The target was an NlpC/P60 domain-containing protein from Pseudomonadota: MHITPVFRSRTWQLTAALLITATLAGCGHSPSKSAPPSGHTYSPVAPADPAAASSVLMRALGLVGTPYRYGGNTPESGFDCSGLVTYVYRDMLALNLPRTSRELAAIQGPKIATDRLTAGDLVFFGDKGNVWHVGIYVGEGRFVHAPSTGGTVRLDYLDGPYWRNHYTGAKRVLR

The starting binder was this nanobody, numbered sequentially along its chain: DVQLQASGGGSVQAGGSLRLSCVASQNLSGSDVTGWYRQVPGSQRERVALIFSSTIFYAGSVEGRFTISRDNAKNSIYLQMNNLKPEDSAVYYCRAIDRDDYWGQGTQVTVSS

Backbone model:
Amino acid sequence: MHITPVFRSRTWQLTAALLITATLAGCGHSPSKSAPPSGHTYSPVAPADPAAASSVLMRALGLVGTPYRYGGNTPESGFDCSGLVTYVYRDMLALNLPRTSRELAAIQGPKIATDRLTAGDLVFFGDKGNVWHVGIYVGEGRFVHAPSTGGTVRLDYLDGPYWRNHYTGAKRVLR
Amino acid sequence: DVQLQASGGGSVQAGGSLRLSCVASQNLSGSDVTGWYRQVPGSQRERVALIFSSTIFYAGSVEGRFTISRDNAKNSIYLQMNNLKPEDSAVYYCRAIDRDDYWGQGTQVTVSS
């Protein structure tokens, strides 16, 4: 029996194209699933303020599954990448961070090596000095972020094939 | 994709103990976030205990009484609950996060005074 659903291939290609155009809205496009890290060993670096880091980590993980929304700032409306960050830090710590990923990346502070990351650090992604994405590092080379239209807040790997190629650095916003 | 099967709930008198188990259908080793949550009718689901990396977090109300553990060889997460109080009565849900968010179906714990 020969079954060829030829019509599905065209329809699904158009659907995929529409998803790609939505990534121009200020947060980067990401794969829905990442491969495990490719050989990086992430040290279990203890944060300077474990209670603050724990509060941020637990809140961020609790928001996994929330829909992405361009310009979104709340769990009820959904989040974009930097909206998730500003919400979590304000909600848990009353810490007012800049609203955009570019402004977050511009926060004063030392460079943080990948093997010195700790829970609550912000991790940034971009191209050629242009930051367009941010997430919250939660340890073990993993970060929580709101990836793009059609997606949800989720956990990804820094060393995943897509994110590794766009990583630009980190900022420590918890003392 | 990942199925979580929670078990071990039941009824006990205050001061008693229960051990909850959660078996995953796939390997949860290494990078997974795993934990236990509970919910009383009419309330939001609250975190009880969480394992991430080498760190364990407990809700203040259960610290010292509950112990979370993970056995990667058995793809299992456990919650040992000692010195149970009526306030611990709830449906307990196990959770795993690995790119995607997975929840167990819950197991009822009832602590009578």

All the structures and effects described here were predicted by a model, and none was measured in an experiment.

## Step 1: F52L

We began with F52L in the binder's CDR2, and predicted affinity fell. The phenylalanine had rested against target V138, G139 and R142, whereas with leucine the model could not place the binder reliably. Leucine is hydrophobic too, so perhaps this patch needed a broad, flat ring. The starting design remained our reference, the best design so far.

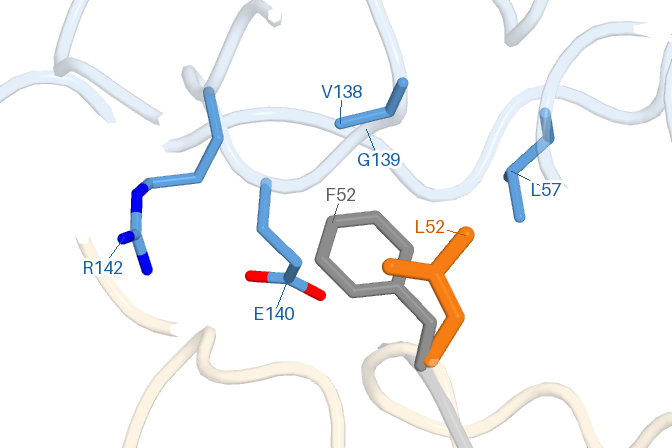
F52L is overlaid on the earlier pose, with the old side chain gray, the new one orange, and target L57, V138, G139, E140 and R142 blue. Dashes in these pictures mark polar contacts in a single prediction; the discussion ignores those that don't recur across predictions.

## Step 2: G30S

Next came G30S in CDR1, and computed binding went up. Neither glycine nor serine made a lasting contact with the target, so the contacts did not explain the gain. Serine is less flexible and may have steadied the loop. This variant became the reference.

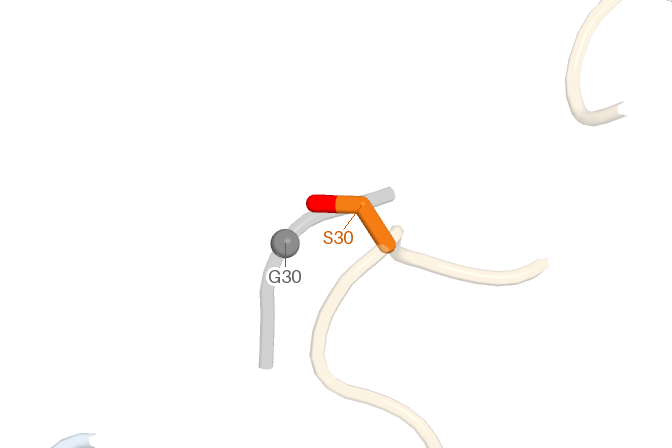
G30S is shown with no target residue near enough to draw.

## Step 3: S53D and F57W

With S53D and F57W together in CDR2, predicted affinity was far lower. Binder S53 had hydrogen-bonded to target E140, and binder F57 had lain against target M58. The variant had no dependable pose. Aspartate may have repelled E140, or tryptophan may have been too bulky, but we could not separate the two. Neither was kept.

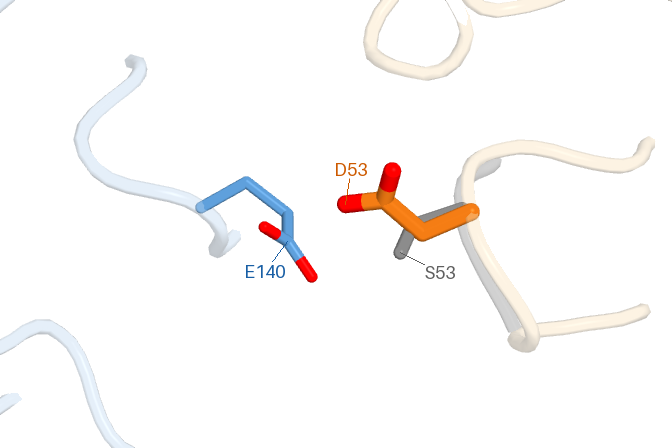
S53D is overlaid on the earlier pose beside target E140.

## Step 4: F52A and R95M

Pairing F52A with the CDR3 mutation R95M made the design much less likely to bind, by the model. Binder F52 had covered target V138, G139, E140 and R142, while binder R95 had hydrogen-bonded to the backbone of target V64. Alanine removed the ring, methionine removed the hydrogen-bond donor, and no convincing complex emerged. Either loss could have been responsible, and the reference stood.

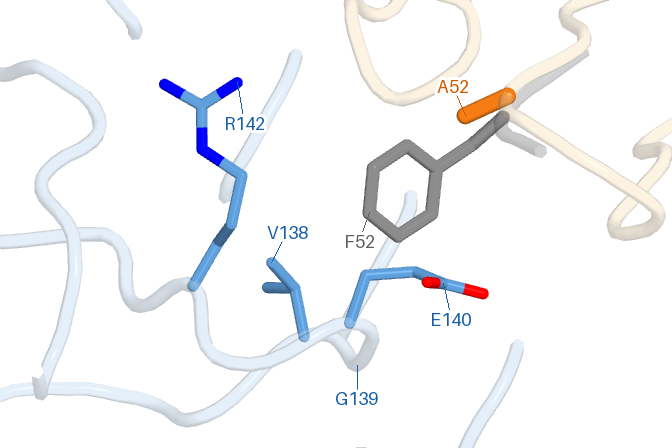
F52A is placed on the earlier pose with target V138, G139, E140 and R142.

## Step 5: F52L

F52L was then made in the design carrying S30, and computed binding went down sharply. Without the ring against target V138, G139, E140 and R142, the binder's position was again uncertain. The serine in CDR1 apparently did not make that ring dispensable, so F52 stayed.

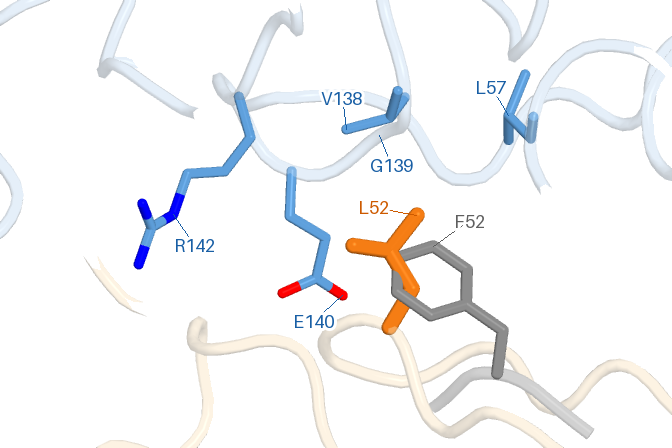
F52L appears with target L57, V138, G139, E140 and R142.

## Step 6: D98E

The mutation here was D98E in CDR3, and the modelled interface improved. Aspartate had only grazed target R142 and L155, whereas glutamate hydrogen-bonded to R142 through its own backbone. Elsewhere, binder S31 gained a hydrogen bond to R142, and binder R99 formed a backbone-to-backbone hydrogen bond with target L155. Since the charge was unchanged, the longer side chain may have helped the loop settle against the target. E98 was carried forward.

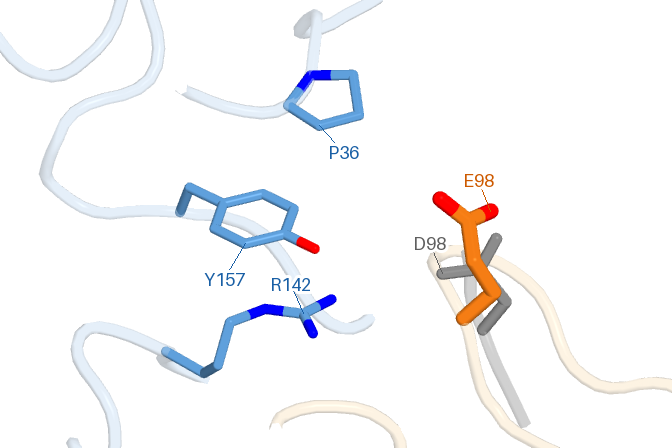
D98E is drawn near target P36, R142 and Y157.

## Step 7: D32F

After D32F in CDR1, predicted affinity fell steeply. The aspartate had formed a salt bridge with target R142, and phenylalanine found no consistent partner. The binder also moved, and its S31 lost packing against target E140 and R142, along with a hydrogen bond to the latter. The charge pair had probably anchored this part of the loop. We kept D32.

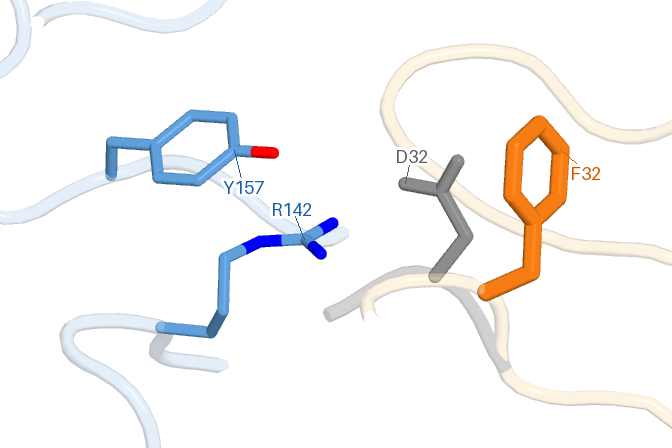
D32F is shown alongside target R142 and Y157.

## Step 8: L50F

L50F in CDR2 left computed binding about the same. Leucine had touched target M58, and the larger ring also reached L57 and L61 on that helix. However, the pose changed, and the backbone bond between binder R99 and target L155 disappeared. The gain and the loss may have cancelled out, and the reference retained L50.

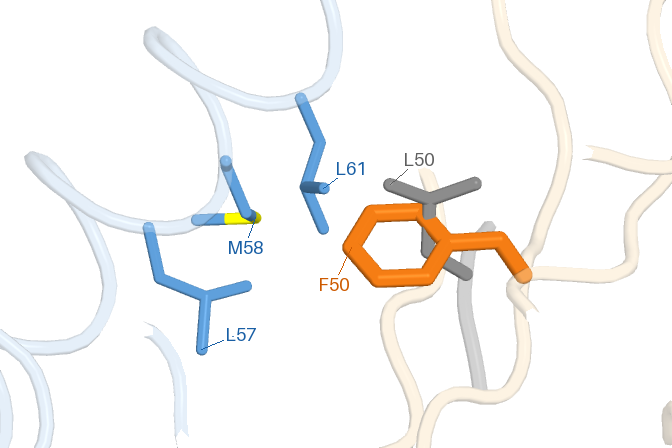
L50F is seen with target L57, M58 and L61.

## Step 9: F52L

F52L was now applied to the reference containing E98, and the modelled interface deteriorated badly. This time we had contacts to inspect. Leucine still met target V138 and E140, but no longer G139 or R142. Binder S31 lost its packing with E140 and a hydrogen bond to R142. Binder V33 picked up target L155, while framework R47 came against target R59, another positive charge. The smaller side chain seemed to disturb the fit well beyond its own patch, and it was discarded.

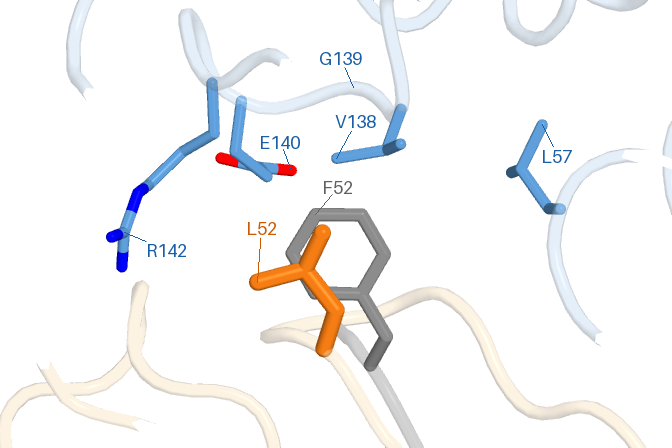
F52L is displayed among target L57, V138, G139, E140 and R142.

## Step 10: V33W and D101F

When V33W in CDR1 was combined with D101F in CDR3, predicted affinity was much lower. Binder V33 had sat against target L61, and binder D101 against target V64. The model found no trustworthy arrangement for the variant. Either large ring might have crowded a close contact, and both mutations were dropped.

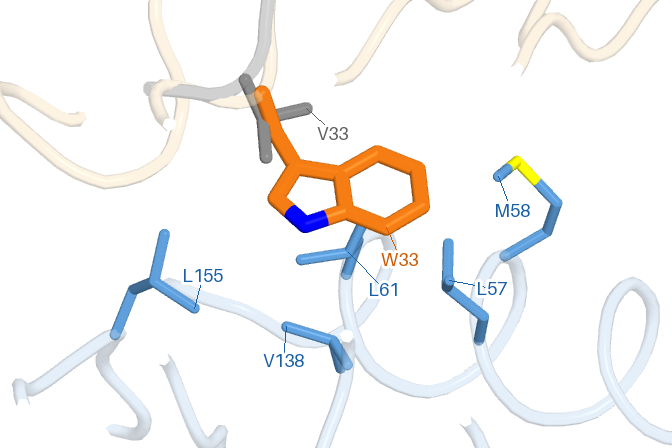
V33W is overlaid on the earlier pose with target L57, M58, L61, V138 and L155.

## Step 11: V33I

On its own, V33I sent computed binding far down. Isoleucine is just one carbon larger than the valine that had touched target L61, yet the binder could no longer be placed with confidence. That suggested very little spare room here, which would also fit the previous step. Valine stayed.

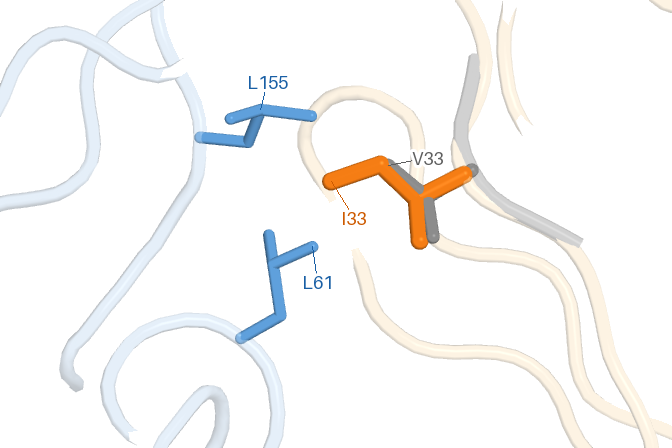
V33I is set on the earlier pose beside target L61 and L155.

## Step 12: F57Q

With F57Q in CDR2, predicted affinity was lower. Glutamine still lay against target M58, but binder R47 lost its contact with that methionine, and binder S31 and F52 both lost touch with target E140. A polar amide was probably a poorer partner for methionine than an aromatic ring. The reference did not change.

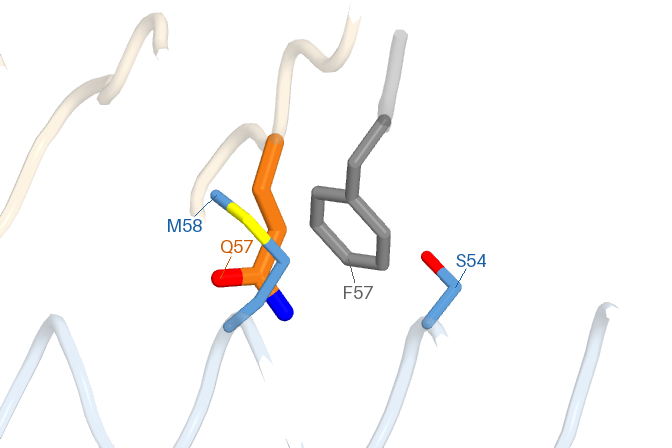
F57Q appears next to target S54 and M58.

## Step 13: R99S

R99S in CDR3 left predicted affinity essentially unchanged. Arginine had made a salt bridge with target D156, touched target K33 and hydrogen-bonded to the backbone of target S32, but it also sat near the target's positive R154. Serine instead hydrogen-bonded to target S34 and R154 and preserved the backbone bond with target L155, while binder S31 lost contact with target E140. New bonds and relief from repulsion may have balanced the losses. R99 remained in the reference.

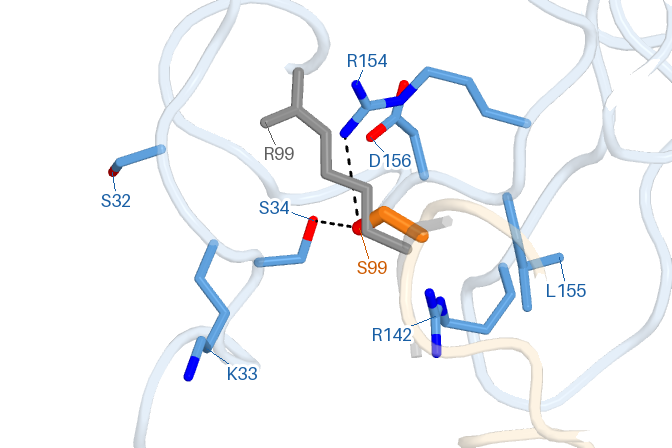
R99S is drawn with target S32, K33, S34, R142, R154, L155 and D156.

## Step 14: S31F

S31F in CDR1 made the design more likely to bind, by the model. Serine had touched target E140 and R142, hydrogen-bonding to the arginine through both side chain and backbone. Phenylalanine held no persistent contact with the target, so the contacts offered no explanation for the gain. F31 joined the reference.

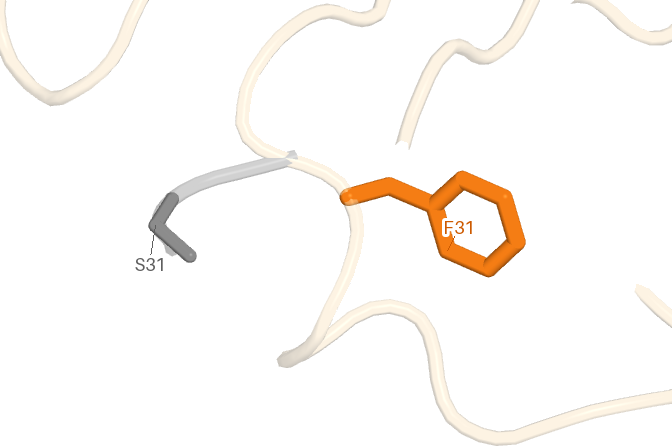
S31F is shown with the old binder overlaid on the new pose and no target residue close enough to draw.

## Step 15: F52Y and I97Y

This step introduced F52Y in CDR2 and I97Y in CDR3, and the modelled interface deteriorated greatly. At binder position 52, tyrosine kept target V138 but exchanged L57, G139 and E140 for L61, R142 and L155. At position 97, it kept target V64 and lost L155.

The binder shifted, and although its Q44 gained a hydrogen bond to target E76, its R47 approached the like-charged target R59. Binder S53 left target E140, and binder R99 lost its backbone bond to L155. Either tyrosine may have pushed the binder out of register, and neither was retained.

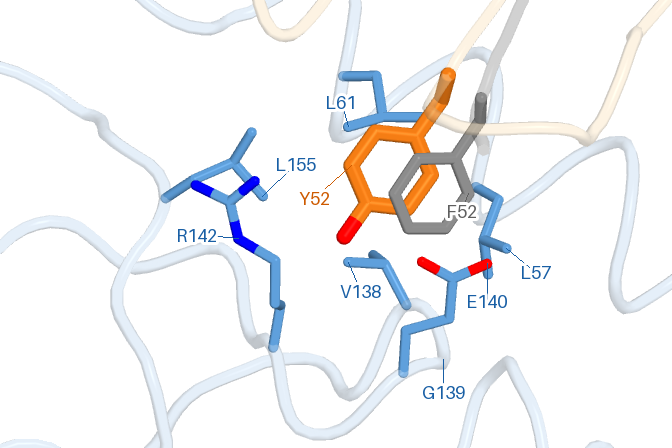
F52Y is seen among target L57, L61, V138, G139, E140, R142 and L155.

## Step 16: F57L and E98F

Following F57L in CDR2 and E98F in CDR3, computed binding went down by a wide margin. Binder F57 had leaned on target L57 and M58, and the backbone of binder E98 had bonded to target R142. The variant gave no reliable pose. Reduced packing on the helix or a distorted CDR3 could each have contributed, so the reference stood with the cause unresolved.

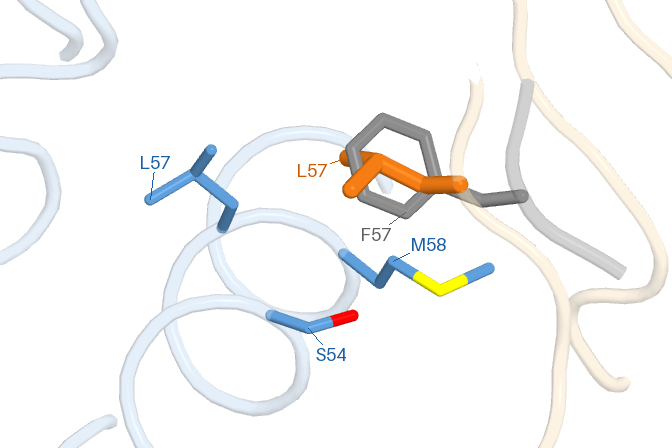
F57L is displayed with target S54, L57 and M58.

## Step 17: R99Y and D100T

The neighbouring CDR3 mutations R99Y and D100T came together, and predicted affinity rose. Tyrosine gave up arginine's salt bridge with target D156, but also removed the positive charge near target R154. It lay against target R154, D156 and Y157, hydrogen-bonded to the backbone of target S34, and preserved the backbone bond with target L155.

Binder T100, like the aspartate before it, only brushed target V64, T152 and R154. The contacts changed mainly at the tyrosine, but neither mutation was tried alone, so the credit belonged to the pair. Both were kept.

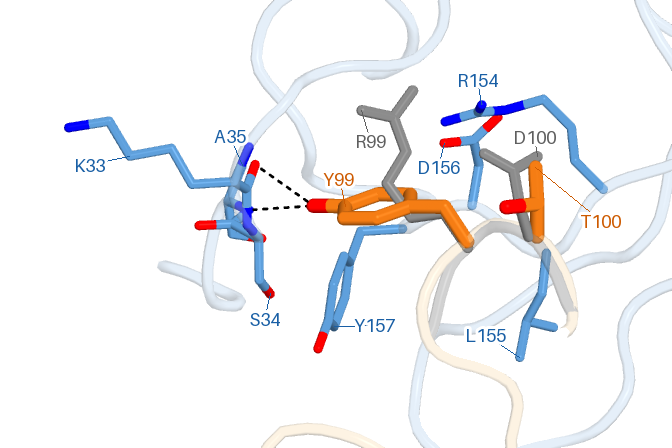
R99Y and D100T appear with target K33, S34, A35, R154, L155, D156 and Y157.

## What the predictions favored

The best design overall carried G30S, S31F, D98E, R99Y and D100T. Its interface was confidently modelled, and its predicted affinity was far higher than at the start.

Its sequence was: DVQLQASGGGSVQAGGSLRLSCVASQNLSSFDVTGWYRQVPGSQRERVALIFSSTIFYAGSVEGRFTISRDNAKNSIYLQMNNLKPEDSAVYYCRAIEYTDYWGQGTQVTVSS

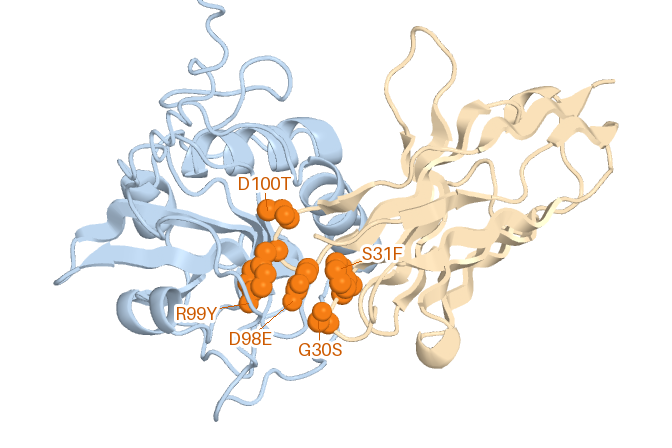
The whole final complex is shown with the target pale blue, the binder pale orange, and the side chains that differ from the start as orange spheres.

So what did this target want from a binder? The predictions most consistently favored phenylalanine at binder position 52, spread across target L57, V138, G139, E140 and R142. Along the target helix, they favored an aromatic F57 against M58 and a compact V33 against L61. Around target R142, they preferred an acidic D32 for the salt bridge and glutamate at 98, bonding through its backbone.

In the favored CDR3, R95 hydrogen-bonded to the backbone of target L61 and V64, and the aliphatic I97 met target V64 and L155, although neither position was varied alone. Position 99 kept its backbone bond to L155 with arginine, serine or tyrosine, and did best as tyrosine alongside T100. The model also preferred binder S30 and F31, for reasons the contacts did not reveal.

The predictions argued against shrinking binder F52, enlarging V33, replacing the charge of D32 with a ring, or putting a polar glutamine at 57. They also gave no reward for extra packing at position 50 when it came with a shifted pose and the loss of the backbone bond to target L155.